# Designing a minibinder for a Leuconostoc ImmA/IrrE family metallo-endopeptidase

The target was an ImmA/IrrE family metallo-endopeptidase from Leuconostoc.

Target sequence: MSQNLYETNEKAIQEISEILNDKIAEFKITVISVPSDTSNADMSNINKRVIIFNPNFETSFSVPFRIAHEMSHILYGKSSETYTFSPLSKKDEEIEANLNGIRILADIFFADYYSRVQRWEYRYRFIELFDLQPITHLVEKCL

Starting binder: MDDDEERERELVEVGDVFINYLKKRKRELEELLRKVSRKDSKKRRKYYREILSLDDTIAEFRRAFERLLRKARQ

Predicted complex (target, then binder):
């Protein structure tokens, strides 16, 4: 069976984004693109199951991770109705959204073809692909 | 057709949810500004800039959702 080793990062991100979009639809989540100022982070609301995506938002984090993080708030959040993308926050809900967002992306990237040892071996390729360097310690917890 | 009407109604409700959230954030910052020492000018300027930024964001959201609603009604 094919390994999850893509020829280029661009192809990998495109394919992973397509799978992520399919999961979003499966979970009845709506993504609405609202272009706004570069400082305006993405947002989500649990009750409406909506992610507000700002295509102009300036951040080091990849688009797939931004979506997976907000998606995690909708799927697993418990206390707040509306969230802003805050991956460096020390709040428990933001740490959990990071961990769950990483798990979503890891399940797509590694699928069923990689053992736990192989996932650990390729952790830095995973980090590079999704621009997860600022939260490397959390990736190392999930893999 | 029914999907378009449902889409339009949902879009109004979503817009209201996020605009009201941003207004709540603005009110929270205004209360923080009122509590800050008059001598702490750095923190006062920070809150004031954040409040102005929220005003701009609310205006951008209103315009964006008005455009989305106009498209849904075409």
């Amino acid at each position: 069976m094919s390994q999850n080793l893509y020829e280029t990062n661009e192809k990998a991100i495109q394919e992973i984004s397509e799978i992520l979009n399919d999961k979003i639809a499966e979970f009845k989540i709506t993504v609405i693109s609202v272009p706004s100022d570069t400082s305006n982070a993405d947002m989500s609301n649990i009750n409406k199951r909506v992610i507000i995506f700002n295509p102009n938002f300036e951040t080091s984090f990849s688009v797939p991770f931004r979506i997976a993080h907000e998606m995690s708030h909708i799927l697993y959040g418990k206390s707040s109705e509306t969230y802003t993308f805050s991956p460096l926050s020390k709040k428990d809900e933001e740490i959990e959204a990071n961990l769950n967002g990483i798990r979503i992306l890891a399940d797509i990237f590694f699928a069923d073809y990689y053992s736990r040892v192989q996932r650990w071996e390729y952790r830095y390729r995973f980090i590079e692909l999704f621009d997860l360097q600022p939260i490397t310690h959390l990736v190392e917890k999930c893999l | 057709m029914d999907d378009d009407e449902e889409r339009e109604r949902e879009l109004v409700e979503v817009g209201d949810v996020f605009i009201n959230y941003l207004k709540k954030r603005k009110r929270e910052l205004e209360e923080l500004l009122r509590k800050v020492s008059r001598k702490d000018s750095k923190k006062r300027r920070k809150y004031y800039r954040e409040i102005l930024s929220l005003d701009d964001t609310i205006a951008e959201f209103r315009r964006a959702f008005e455009r989305l609603l106009r498209k849904a009604r075409q």

Every structure and outcome described here was predicted by computer, and none was measured in a laboratory.

## Helix 1 and the target's Met43 and Lys48

The first trial made the change L22R in the starting design, the initial parent, whose Leu22 rested against the target's Met43. Predicted affinity fell. The arginine only grazed target Asn40 and Met43, and the binder's Phe61 lost contact with Met43 too. In this setting, a charged side chain may have covered the methionine less well.

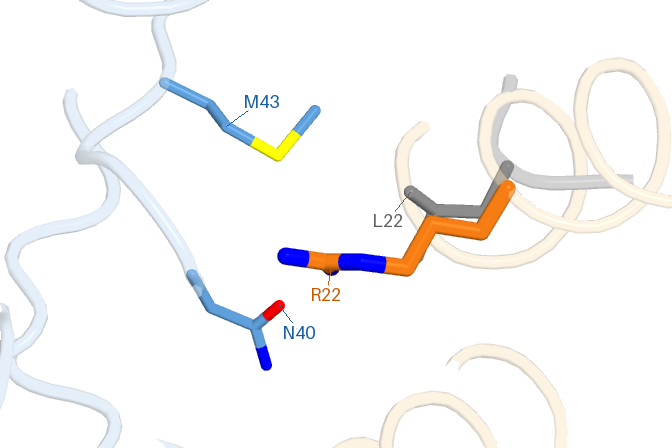
L22R near Asn40 and Met43, with the old side chain in gray, the new one in orange and target residues in blue. Throughout, dashed lines are the polar contacts of just the one model drawn; the description keeps to bonds found in a majority of the models.

Trial 2, E13W, replaced a glutamate that formed a salt bridge with the target's Lys48. Computed binding went down sharply. Tryptophan lay against the lysine, while the binder's Val14 lost its contact there. Packing a large ring beside Lys48 was apparently a poor substitute for pairing with its charge.

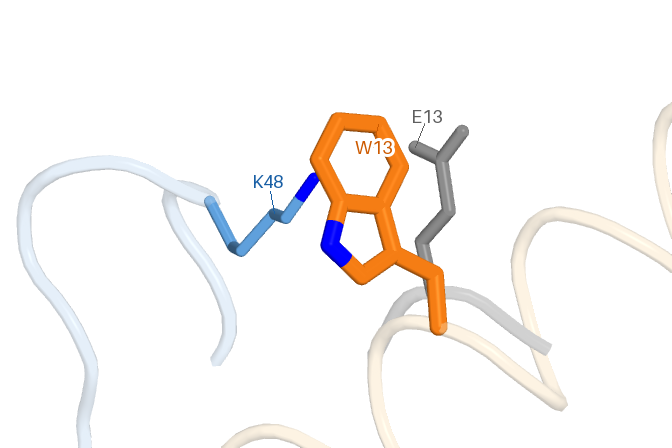
E13W beside the target's Lys48.

In trial 3, L11D altered a leucine that only brushed the target's Ile32. Predicted affinity dropped, and the aspartate made no lasting contact. So small a loss of contact hardly explains the result, though aspartate may also have supported the helix less well than leucine.

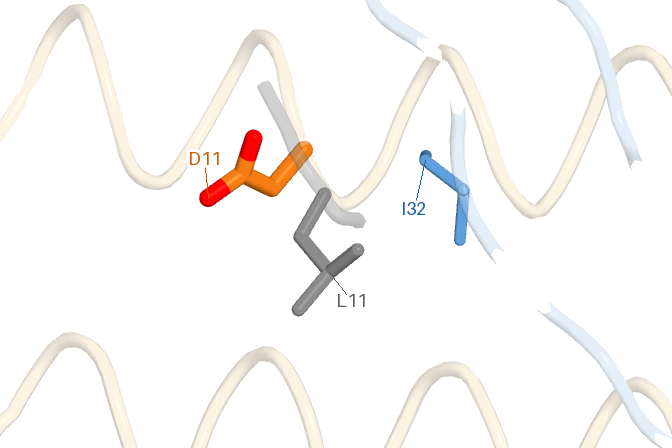
L11D near the target's Ile32.

## The binder's Phe18 and its neighbours

Trial 4 combined R7M and F18L. The binder's Arg7 had no persistent contact, whereas Phe18 sat among the target's Met43, Ser44, Asn45, Val50, Ile52 and Thr82. A large fall in predicted affinity followed. Met7 stayed off the target, Leu18 reached only Met43 and Ile52, and the binder's Val17 left Asn45. Loss of the ring was the likelier cause, although the pair could not be separated.

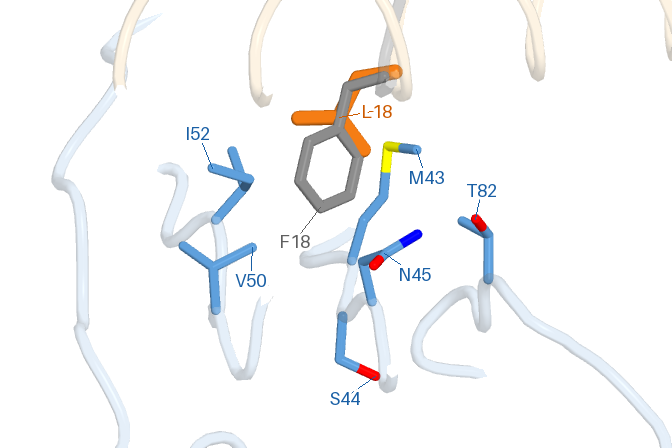
F18L among the target's Met43, Ser44, Asn45, Val50, Ile52 and Thr82.

Trial 5 paired F18L with A64L, on helix 2, where the alanine lightly touched the target's Val34. Computed binding went far down. The complex could not be placed with confidence, so there were no reliable new contacts to interpret, and either change could have contributed.

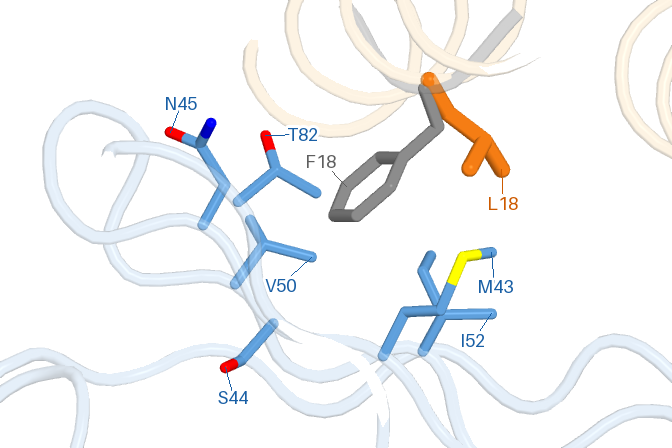
F18L, with the variant superposed on the parent's pose, near target Met43, Val50, Ile52 and Thr82.

V14I and V17I made up trial 6. The binder's Val14 lay against target Lys48 and Val50, and Val17 against Asn45 and Lys48. Predicted affinity rose, and this design became the parent. Ile14 kept its partners and reached Ile32, while Ile17 touched only Lys48. Farther along, the binder's Tyr21 and Arg25 gained hydrogen bonds to target Thr84. Slightly larger hydrophobic side chains may have seated the helix better, but neither change could be credited alone.

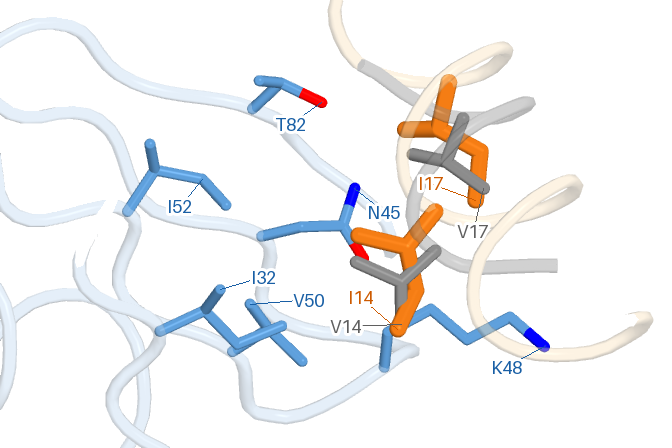
V14I and V17I with the target's Ile32, Asn45, Lys48 and Val50.

Trial 7 brought in Y21F and L22I. The binder's Tyr21 packed against target Met43, Thr82 and Tyr83 and hydrogen-bonded to Thr84, while Leu22 touched Met43. Computed binding was essentially unchanged, so the parent stayed. Phe21 contacted Met43, Thr82 and Thr84 without the hydrogen bonds, and Ile22 only skimmed Met43. The hydroxyl seemed dispensable, though new helix 2 packing on target Ile32, Val34 and Ile52 may have offset a loss.

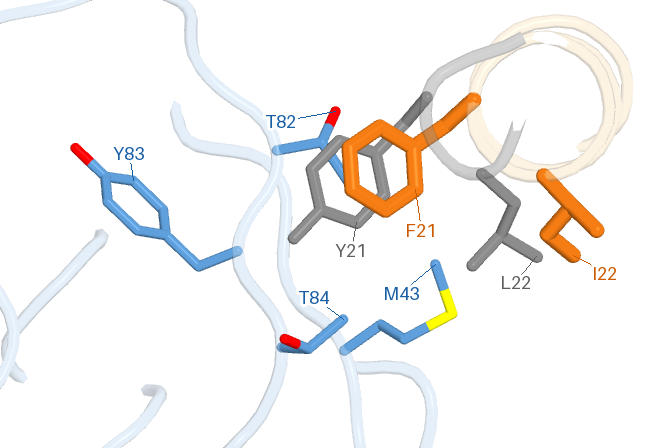
Y21F and L22I beside the target's Met43, Thr82, Tyr83 and Thr84.

## Along the target's Ile32 to Ser36, and across to helix 1

Trial 8 changed the far end of helix 2 with R67I and L68P. Arg67 had marginal contact with the target's Pro35, and Leu68 with Ile32 and Val34. Predicted affinity held about level, and neither change was kept. Both new residues lacked steady contacts. The binder's Ser53 gained hydrogen bonds to target Asp37 and Ser39, while Tyr21 and Arg25 lost bonds to Thr84. Tolerance of a helix-breaking proline suggested that this end had been contributing little.

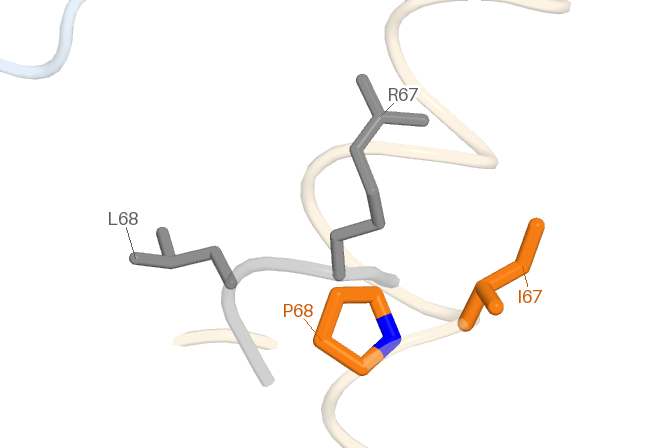
R67I and L68P, with the parent superposed on the new pose and no target residue near enough to show.

Trial 9 joined E60H to A64L. The binder's Glu60 lay against target Ser36 and Asp37, and Ala64 sat just within reach of Val34, Pro35 and Ser36. Computed binding went down steeply. His60 hydrogen-bonded to the Pro35 backbone and Leu64 packed against Val34, which the binder's Phe65 no longer touched. Extra bulk may have crowded this loop, but the contacts did not establish which change was responsible.

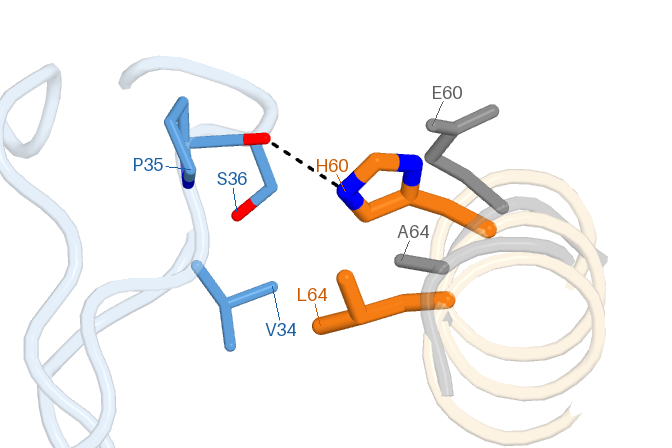
E60H and A64L by target Val34, Pro35 and Ser36, with the parent superposed on the new pose.

Back on helix 1, trial 10 made E10Y and F18S. Glu10 formed a salt bridge with the target's Lys48, and Phe18 occupied its site around Met43 and Ile52. Predicted affinity fell a long way. Tyr10 packed against target Thr30 and Lys48 and bonded to the lysine's backbone, but Ser18 scarcely reached Met43 and Ile52. The binder's Tyr21 also lost its bonds to Thr84. Both the lost charge pair and the vacated hydrophobic site were plausible causes.

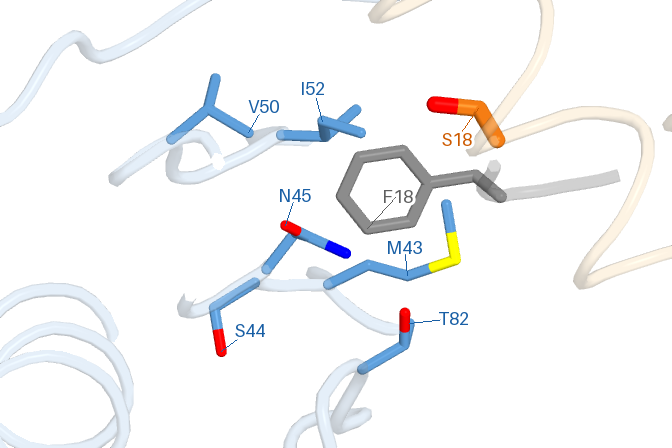
F18S among the target's Met43, Ser44, Asn45, Val50, Ile52 and Thr82.

Trial 11 was L68R alone, replacing the leucine that brushed target Ile32 and Val34. Computed binding went up, and the change was carried into a new parent. Arg68 packed against Ile32 and hydrogen-bonded to the backbone of Ser33. Arginine probably suited this strand because its aliphatic stem could cover a hydrophobic residue while its tip reached the main chain. The binder's Ser53 also gained bonds to target Asp37 and Ser39, although Asp56 came close to the like-charged Asp37 and helix 1 gave up some contacts.

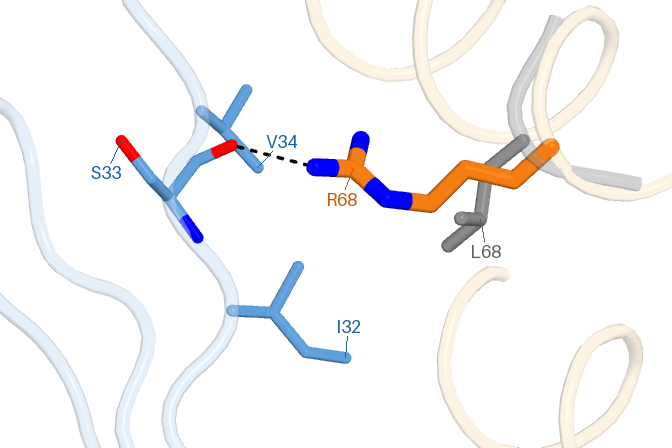
L68R by target Ile32, Ser33 and Val34, with the previous parent superposed on the new pose.

## The target's Asp37 to Asn40 loop and the Met43 patch

In trial 12, T57A shortened a threonine that packed against the target's Asn40. Predicted affinity declined. Alanine barely reached Asn40, and the binder's Ser53 lost its bond to Asp37. Threonine's extra bulk probably helped hold this loop against helix 2, and renewed helix 1 bonds to target Thr84 did not compensate.

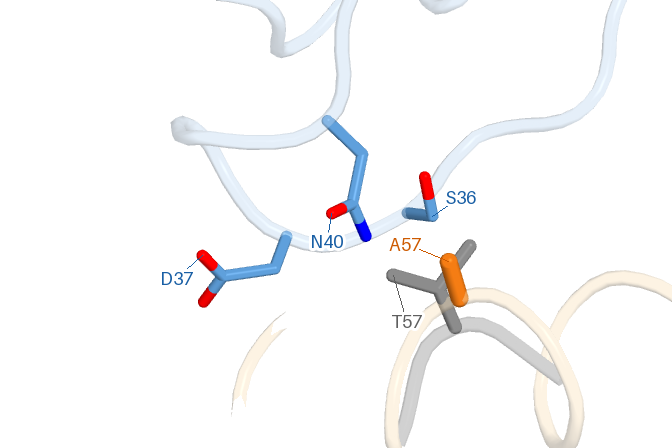
T57A near the target's Ser36, Asp37 and Asn40.

Trial 13 made the single change F18I, at the ring surrounded by target Met43, Ser44, Asn45, Val50, Ile52 and Thr82. Computed binding went down heavily. Isoleucine kept only Met43 and Ile52, just as leucine had in trial 4, and the binder's Leu22 and Ser53 lost their contacts. With position 18 now isolated, hydrophobicity alone looked insufficient: the site seemed to need the breadth of an aromatic ring.

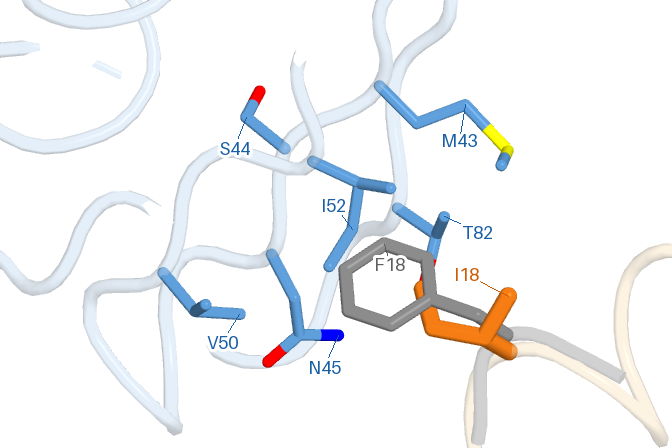
F18I among the target's Met43, Ser44, Asn45, Val50, Ile52 and Thr82.

Trial 14 combined T57A with E60A. The binder's Thr57 touched target Asn40, while Glu60 packed against Ser36 and hydrogen-bonded to the Asp37 backbone. Predicted affinity fell. Ala57 made only glancing contacts, and Ala60 kept Ser36 but lost the bond. Since T57A alone had already lowered computed binding, no separate cost could be assigned to E60A.

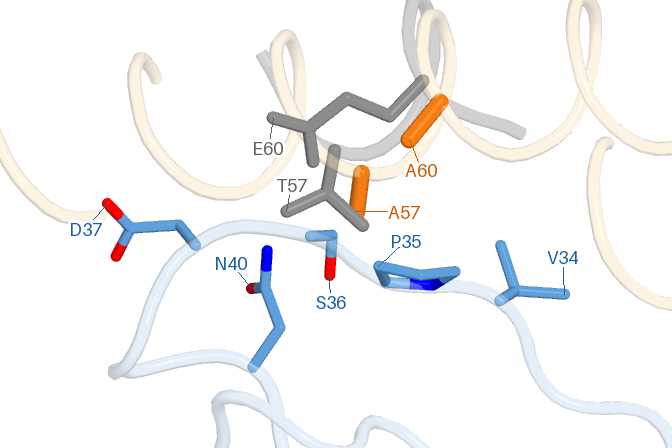
T57A and E60A along the target's Ser36, Asp37 and Asn40.

E50R and S53A came together in trial 15. The binder's Glu50 had no regular partner, and Ser53 hydrogen-bonded to target Asp37 and Ser39. Computed binding went down. Neither new residue held a contact, and relief of the like-charge approach between binder Asp56 and target Asp37 did not rescue the design. The missing hydroxyl was the simplest explanation, though the charge reversal could also have mattered.

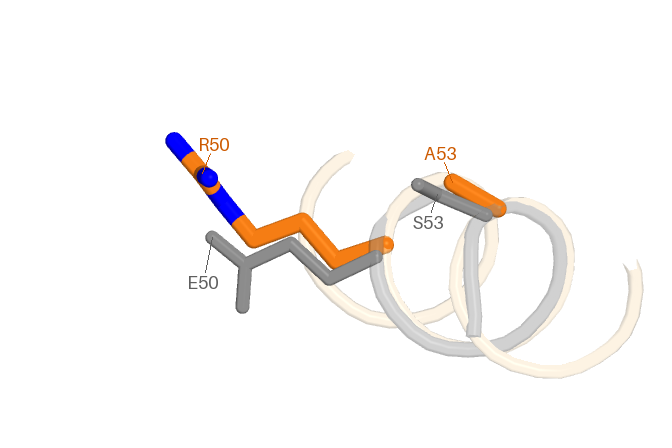
E50R and S53A, with the parent superposed on the new pose and no target residue in range.

## The binder's Leu22 and Phe61 around Met43

Trial 16 applied L22R to the current parent, in which Leu22 still lay against the target's Met43. This time the fall in predicted affinity was large. Arg22 maintained contact with Met43, but the binder's Ser53 lost its bonds to Asp37 and Ser39. The cost may therefore have come from a shift across the interface, since the local contacts explained little.

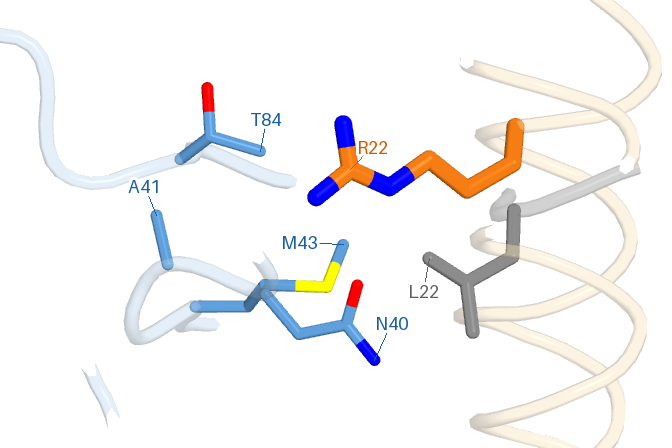
L22R near the target's Asn40, Ala41, Met43 and Thr84.

Trial 17 made F61L and R68K. The binder's Phe61 packed against target Val34, Met43 and Ile52, while Arg68 touched Ile32 and bonded to the Ser33 backbone. Computed binding dropped far below the parent's. Lys68 reproduced the arginine's contacts, but Leu61 only grazed Asn40 and Met43, and the Ser53 bonds were lost. Poorer packing at position 61 may have contributed in this combination, though neither change was tested alone.

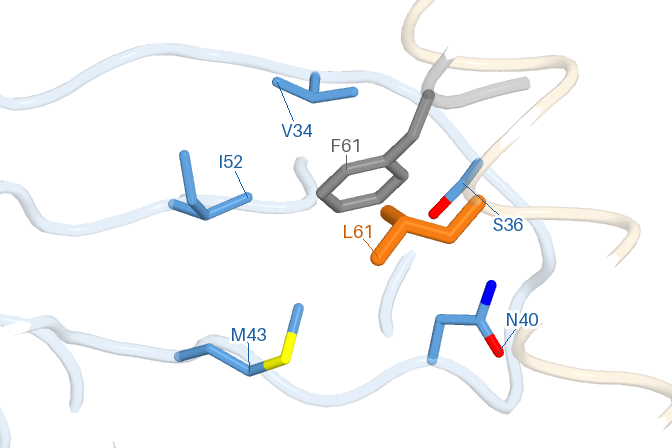
F61L near the target's Val34, Ser36, Asn40, Met43 and Ile52.

Trial 18 put L22R and F61L together, replacing two binder residues that shared the target's Met43, with Phe61 also touching Val34 and Ile52. Predicted affinity barely moved, and the parent was retained. Arg22 packed against Met43, and Leu61 against Val34 and Met43. Unlike in the previous two trials, the binder's Ser53 kept its bonds, and Tyr21 regained contacts with target Tyr83 and the Thr84 backbone. The contacts did not fully explain this tolerance, but the effects of both changes evidently depended on their context.

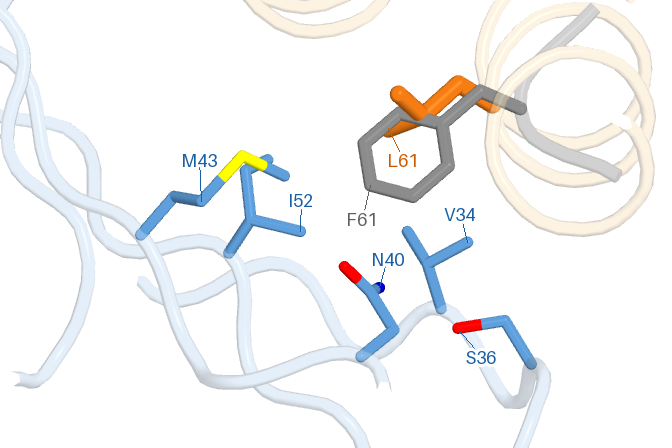
F61L with the target's Val34, Ser36, Asn40, Met43 and Ile52.

## What this target wants from a binder

The best design came from trial 11 and carried V14I, V17I and L68R. Its predicted affinity was far above that of the starting design, and its interface was modelled with confidence.

Final binder: MDDDEERERELVEIGDIFINYLKKRKRELEELLRKVSRKDSKKRRKYYREILSLDDTIAEFRRAFERRLRKARQ

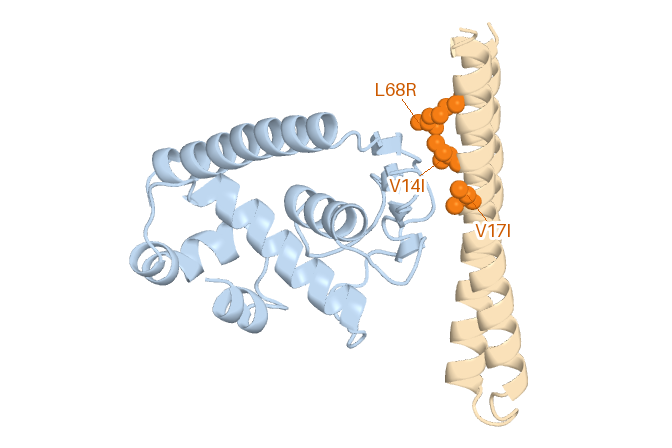
The final complex, with the target in pale blue, the binder in pale orange and side chains that differ from the start as orange spheres.

The predictions most consistently favored phenylalanine at binder position 18, spanning the target's patch around Met43, Val50 and Ile52. Every design with a smaller residue there had much weaker computed binding. Nearby, they favored the isoleucine pair at 14 and 17 and glutamate at 13 to meet target Lys48, which binder Glu10 also engaged. Position 21 accepted either aromatic residue tried. Leu22 and Phe61 were the safer choices around target Met43, although one combination replaced both without evident cost.

On helix 2, the predictions favored Thr57 against target Asn40 and Arg68 along the Ile32 and Ser33 strand. Support for binder Ser53, Glu60 and a small residue at 64 was less direct, because they were changed only in pairs.

The changes to avoid, on these predictions, were shrinking Phe18 or Thr57, trading Glu13 for a bulky neutral ring, placing aspartate at 11, introducing arginine at 22 on its own, and putting histidine at 60 together with leucine at 64.